Researcher: What surface does this minibinder cover on its target, ribonuclease VapC from Thermoprotei?

The target sequence is: MRIFIDTNLFVYVLLGSDEHERCYEELVSDYSLVTDVLVLDELVWVSKRKYSVPYSISLDFIDNLILPFVNVLQLGEGSWKRARDLMLKYNLKPSDALHVGLMMEEGIEIIVSEDKEFDKVEGVRRKVQSTIRVVSQS

The 79-residue starting binder is: DDDDFEDFLDDLEDFIEDNPDDPEIASILKKVVKGFKKLNDSPDKKQRKRMFKMVVYALATLAKKTGNDKLLKILEKFL

Folding the sequences together gives this model.
Amino acid sequence: MRIFIDTNLFVYVLLGSDEHERCYEELVSDYSLVTDVLVLDELVWVSKRKYSVPYSISLDFIDNLILPFVNVLQLGEGSWKRARDLMLKYNLKPSDALHVGLMMEEGIEIIVSEDKEFDKVEGVRRKVQSTIRVVSQS
Amino acid sequence: DDDDFEDFLDDLEDFIEDNPDDPEIASILKKVVKGFKKLNDSPDKKQRKRMFKMVVYALATLAKKTGNDKLLKILEKFL
């Protein structure tokens, strides 16, 4: 079963969260993992801008912990056309709409994310990292 | 430990050569080897050690799930 990984799990793993590391290791074991190149872009930029992580660290993380274990799917005009409709229907931010648009194009129904906005979308189920949750952040 | 990185790479490369029969595992291991060869040039030793341990644990979990006892034995040296 294929499962889509949103940016925030990767960010927390990169930052050294033990709970998110365990979650990621379980996902590698139990599922066929997918993401998209926009998630990689978001990961590198958020890590730099918000957490002052230099590019060399984010890129090493991608090369060693994402690319061996996660299939990076193609984004194209088909994904965009679906994303356009999702933005209008659900008021999703463009990046989230693109992720969901790609998921719908590929027949992927599950996203790993802490973003409750995905719960609005018919046909998408959110796997909550809270099964391995950092309690102080609730 | 820097010696653990070199031993790990050597052991994985030997495993890939000696076990051509599982292309899915071989594909994962080739990507791991490729990433670690780049990682040796990384200046952040703490992050490198952390990524090393995470990769070893993920591979060990995969080896257990697939019943690959030979690979698991290699990985246990580094856990």

Modeller: It covers a mostly helical face, where the target's hydrophobic V13, V28, L65, P68 and F69 lie among the acidic E21, E25, D60 and D63 and the polar S29 and N64. The binder meets them with its second and third helices and the connecting loop. All structures and outcomes here are computed, not measured, with each swap's effect inferred from how a prediction rates the interface.

Researcher: Taking the starting binder as the current lead, what does G35T in helix 2 do?

Modeller: It is predicted to be severely damaging. The binder's G35 only grazes target D63 and N64, and with threonine there is no reliable bound arrangement. Glycine has no side chain, so it probably allows a close approach that a branched residue obstructs.

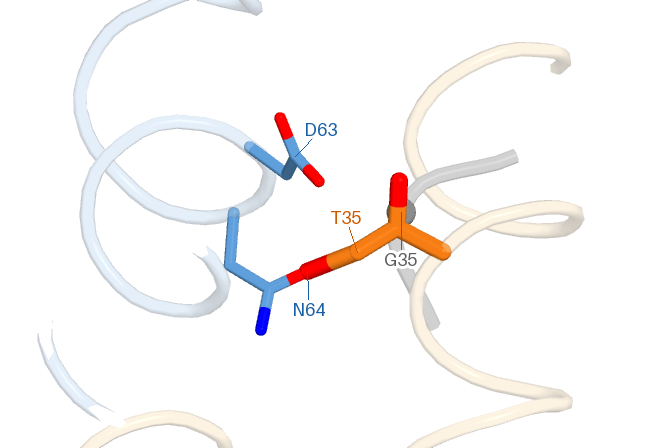
G35T beside target D63 and N64, with the old residue in gray, the new side chain in orange and target residues in blue. Each close-up shows one of several predicted models, with close polar atoms joined by dashes; the description keeps to bonds found in a majority of the models.

Researcher: What about L39I in helix 2 with L62N in helix 3?

Modeller: That variant is a far poorer predicted binder. In the current lead, L39 rests against target D60 and N64, and L62 against target V28. The variant has no dependable placement. Isoleucine branches closer to the backbone and asparagine puts a polar group at a hydrophobic contact, so either could be responsible.

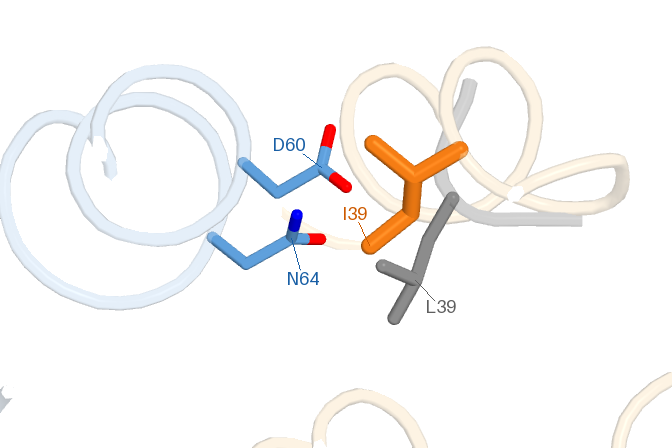
L39I near target D60 and N64, overlaid on the earlier design's pose.

Researcher: And V55I in helix 3?

Modeller: It is expected to reduce affinity. V55 touches target L65 and F69, whereas isoleucine touches target N64 and L65. The extra carbon may fit awkwardly between the two proteins.

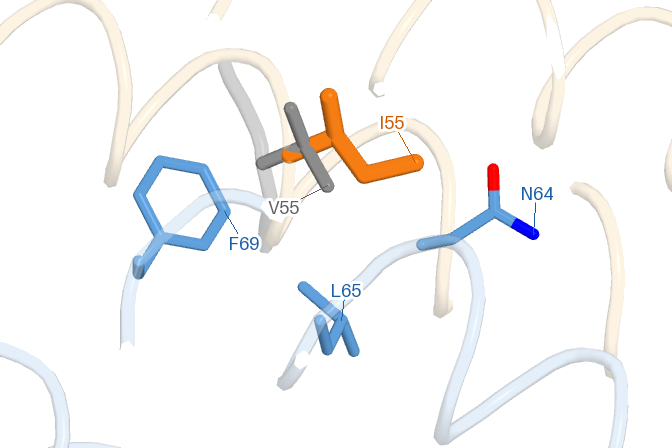
V55I with target N64, L65 and F69.

Researcher: How does G35P fare?

Modeller: The modelled interface deteriorates sharply. Glycine's light contact with target D63 and N64 gives way to an uncertain docking. Like threonine, proline adds bulk where space seems scarce, and it can also distort a helix.

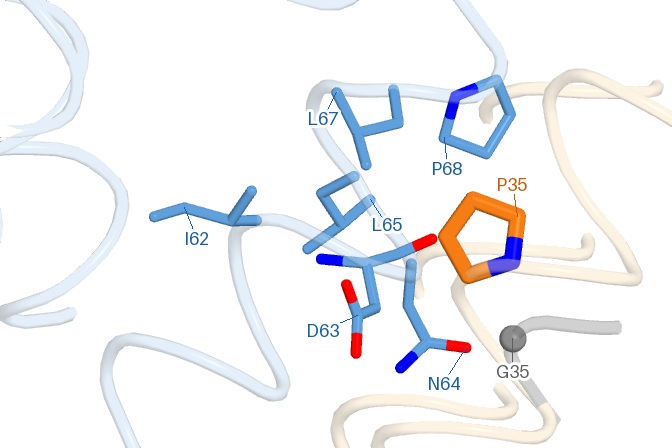
G35P near target D63, N64 and P68, overlaid on the earlier design's pose.

Researcher: What happens with A58L in helix 3?

Modeller: It is predicted to be advantageous, and this variant becomes the current lead. Alanine reaches only target F69, while leucine reaches target Y24, E25 and V28 too, apparently filling a largely hydrophobic hollow. Target F69 also gains contact with binder L62 and loses it with binder I28.

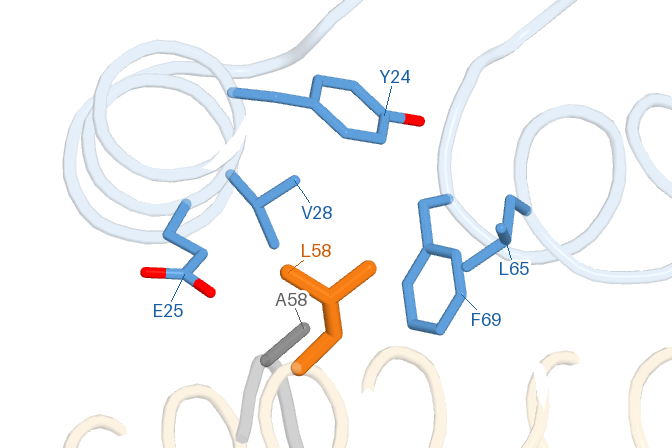
A58L among target Y24, E25, V28 and F69.

Researcher: And D44Y, in the connecting loop?

Modeller: This swap is expected to enhance affinity and is carried forward. Aspartate scarcely reaches target I57, but tyrosine lies against both P54 and I57 on the target. An aromatic ring plausibly suits those nonpolar side chains better than a short, charged group.

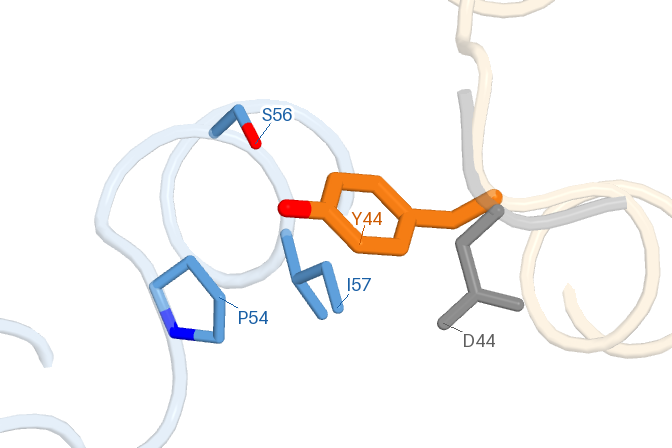
D44Y beside target P54, S56 and I57.

Researcher: What does V55T do?

Modeller: It is predicted to be tolerated, with about the same result, so the current lead keeps valine. That valine now contacts target N64 and L65, while threonine contacts target F69. Threonine is close to valine in shape, which suggests that size matters more here than strict hydrophobicity.

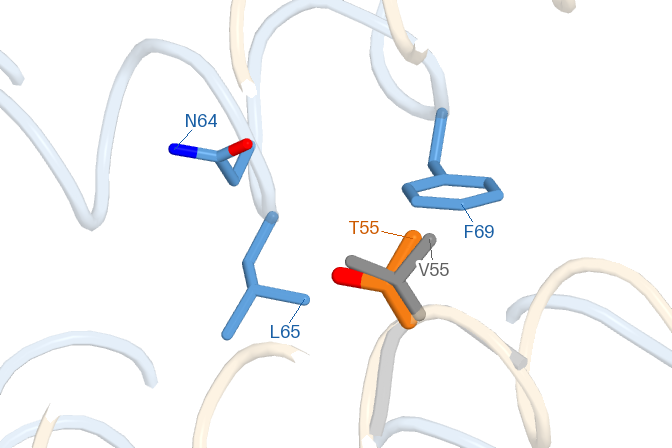
V55T with target N64, L65 and F69.

Researcher: Suppose helix 3 takes M54A, L58N and K65L together.

Modeller: Predicted affinity falls steeply, and no clear binding position emerges. In the current lead, M54 touches target V13, E21 and L65, L58 fills the hollow, and K65 hydrogen-bonds to the backbone of target V28. The swaps shrink the first, make the second polar and remove the third's amine, but their effects can't be separated.

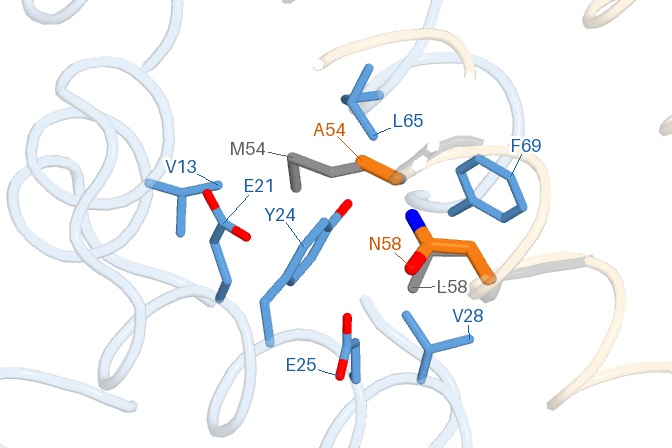
L58N and M54A near target V13, Y24, L65 and F69, overlaid on the earlier design's pose.

Researcher: What about F36Y in helix 2, with R50K and M54P in helix 3?

Modeller: The combination is predicted to be very damaging, leaving the binder's placement unresolved. F36 bonds to target N64 through a backbone hydrogen bond, which tyrosine could in principle keep. R50 forms a salt bridge with target E21 and hydrogen-bonds to the backbone of target V13 and L14. Lysine may not sustain that network, and proline may bend the helix while removing methionine's packing.

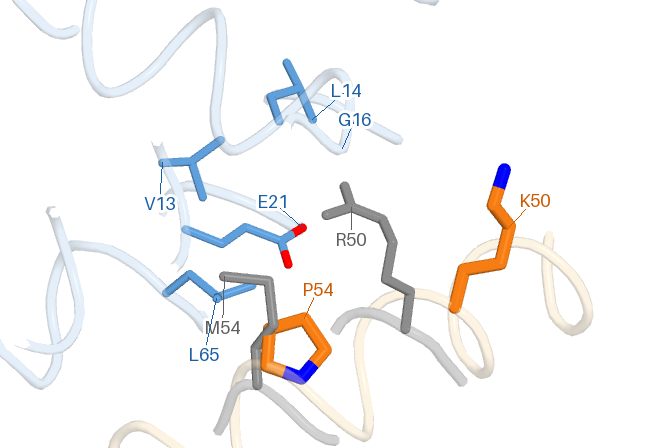
R50K and M54P with target V13, L14, E21 and L65.

Researcher: How does L58W compare?

Modeller: It gives a much poorer predicted binder. Tryptophan keeps leucine's partners and adds target L65, and binder K65 gains a salt bridge to target D30. However, M54 loses target V13, T61 loses target S29, and K65 loses its bond to target V28. The large ring probably overfills the hollow and displaces its neighbours.

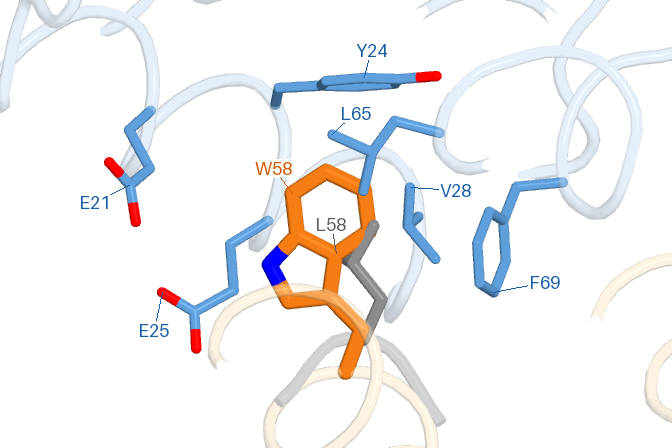
L58W among target Y24, E25, V28, L65 and F69.

Researcher: And R50P, L58F and T61S, all in helix 3?

Modeller: The modelled interface deteriorates greatly. Proline keeps none of arginine's bonds to target V13, L14 and E21. Phenylalanine adds target L65, and serine trades packing against target S29 for a hydrogen bond to target E25. Elsewhere, binder I28 and Y44 gain contacts, but K65 again loses its bond to target V28. Losing the arginine network is a plausible cause, though crowding at position 58 may contribute.

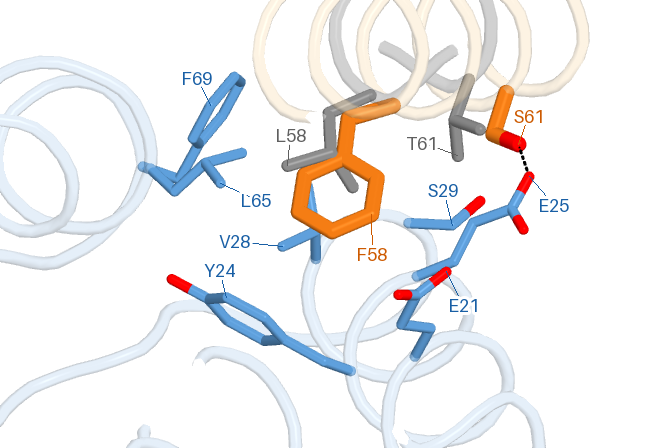
L58F and T61S beside target Y24, E25, S29 and F69.

Researcher: What comes of K38R in helix 2 with M51I in helix 3?

Modeller: This variant is a better predicted binder and becomes the current lead. Arginine preserves lysine's salt bridge to target D63. Isoleucine keeps methionine's contacts with target D60 and L65 while exchanging target F61 for N64. Binder Q47 gains a hydrogen bond to the backbone of target I57, and Y44 slips off target P54. These small shifts don't clearly explain the gain or single out either swap.

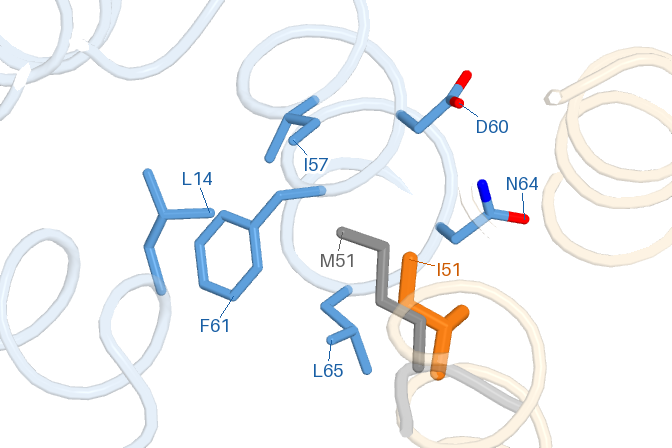
M51I among target D60, F61, N64 and L65.

Researcher: What about F36L and L39V, with S42P in the loop?

Modeller: They are expected to reduce affinity substantially. Position 36 keeps its backbone bond to target N64 but stops packing against it. Valine loses leucine's contacts with target D60 and N64, and proline loses serine's faint touch on target D60. The shorter side chains at 36 and 39 may leave this patch uncovered.

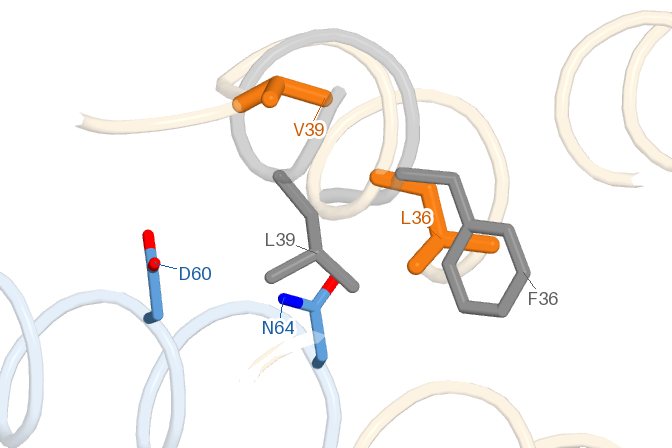
F36L and L39V beside target D60 and N64.

Researcher: And I28F and K31F in helix 2, plus K65I?

Modeller: That is a far poorer predicted binder, with no trustworthy docking. In the current lead, I28 and K31 lie against target P68, and K65 now hydrogen-bonds to the backbone of target S29. The new rings might crowd that proline, and isoleucine's side chain cannot donate a hydrogen bond.

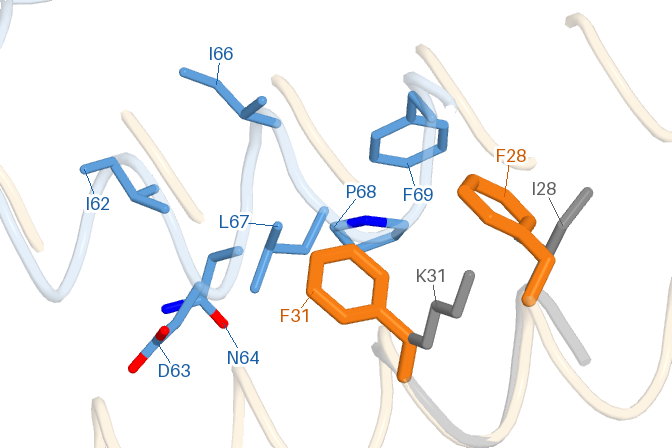
K31F and I28F near target P68 and F69, overlaid on the earlier design's pose.

Researcher: How do F36W, R38L and Y44Q fare?

Modeller: Together they are predicted to be highly damaging. Tryptophan keeps only the backbone bond to target N64. Leucine touches target D63 but cannot pair with its charge, and glutamine gives up tyrosine's contact with target I57. Binder I51 also loses target L65, so several losses probably add up.

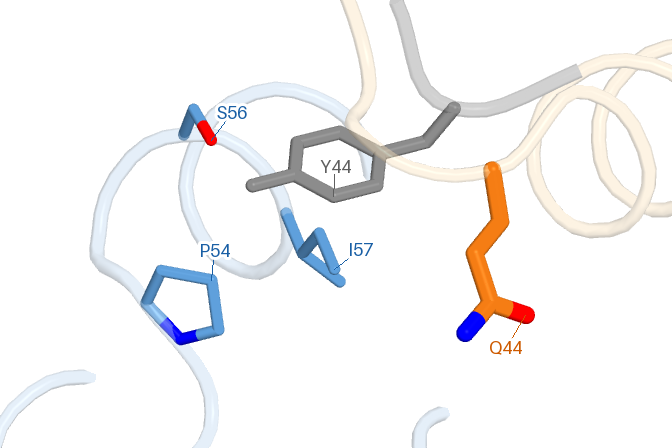
Y44Q beside target P54, S56 and I57.

Researcher: What happens with K31G, L39P and L62Y?

Modeller: Expected affinity drops sharply, and the variant has no settled position. K31 normally meets target P68, L39 meets target D60 and N64, and L62 meets target V28 and F69. Glycine and proline could both destabilize helix 2, while tyrosine may be too large for leucine's place.

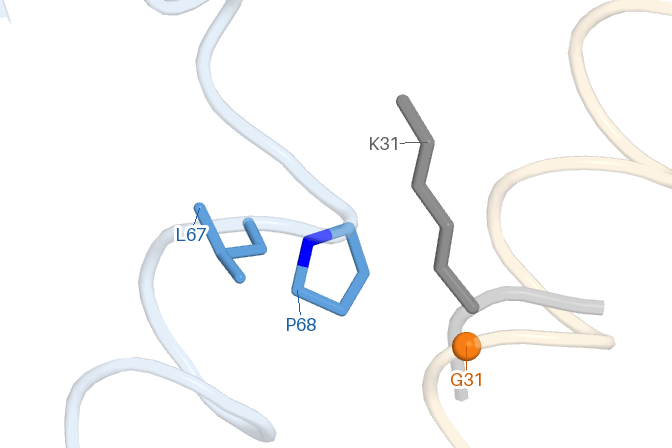
K31G near target L67 and P68, overlaid on the earlier design's pose.

Researcher: And F36Q, V55T and T61I?

Modeller: The modelled interface improves, and all three swaps are kept. Glutamine retains the backbone bond to target N64 and replaces phenylalanine's packing with a further hydrogen bond. Isoleucine extends position 61's contact from target S29 to E25 and V28 as well. T55 only brushes target N64, L65 and F69, a looser fit than valine's. Y44 regains target P54, while Q47 loses its bond to target I57. Since V55T alone is about neutral in an earlier lead, the gain probably comes from F36Q, T61I or both.

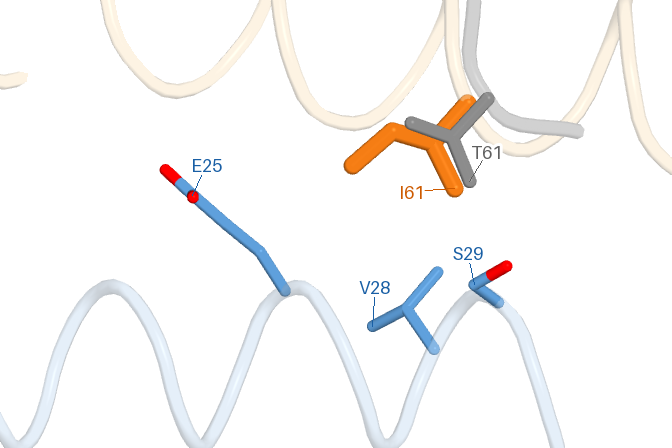
T61I beside target E25, V28 and S29.

Researcher: Which design is best overall?

Modeller: That last variant, a far better predicted binder than the start, with a confidently modelled interface. It carries F36Q, K38R, D44Y, M51I, V55T, A58L and T61I.

Its sequence is: DDDDFEDFLDDLEDFIEDNPDDPEIASILKKVVKGQKRLNDSPYKKQRKRIFKMTVYLLAILAKKTGNDKLLKILEKFL

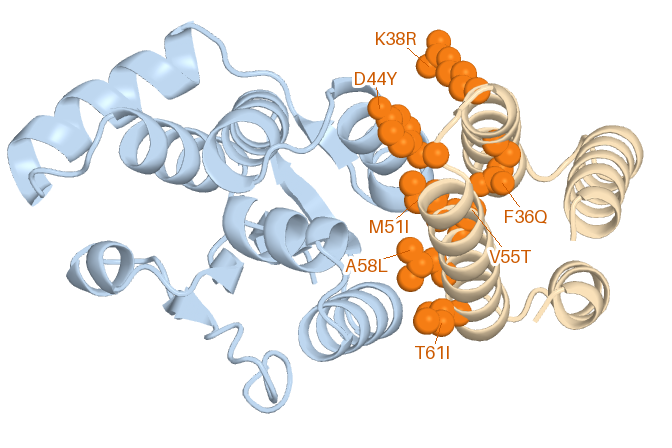
The whole final complex, with the target in pale blue, the binder in pale orange and side chains that differ from the start as orange spheres.

Researcher: So what does this target want from a binder?

Modeller: The predictions favor medium-sized hydrophobic side chains along helix 3. The clearest case is leucine at binder position 58, against target Y24, V28 and F69, with I51, M54, I61 and L62 extending the strip. They also favor tyrosine at loop position 44, over target P54 and I57.

Around that packing, the favored design supplies polar partners: R50 for target E21 and the nearby backbone, a positive charge at 38 for target D63, Q36 for target N64, and K65 for the target backbone around V28. Those positions change only in combinations, so their individual worth is less certain.

The predictions also favor keeping glycine at 35, a side chain of valine's size at 55 and probably leucine at 39. They argue against tryptophan at 58 and against proline in the contacting helices. A side chain that touches more of the target seems to help only if the surrounding interface can accommodate it.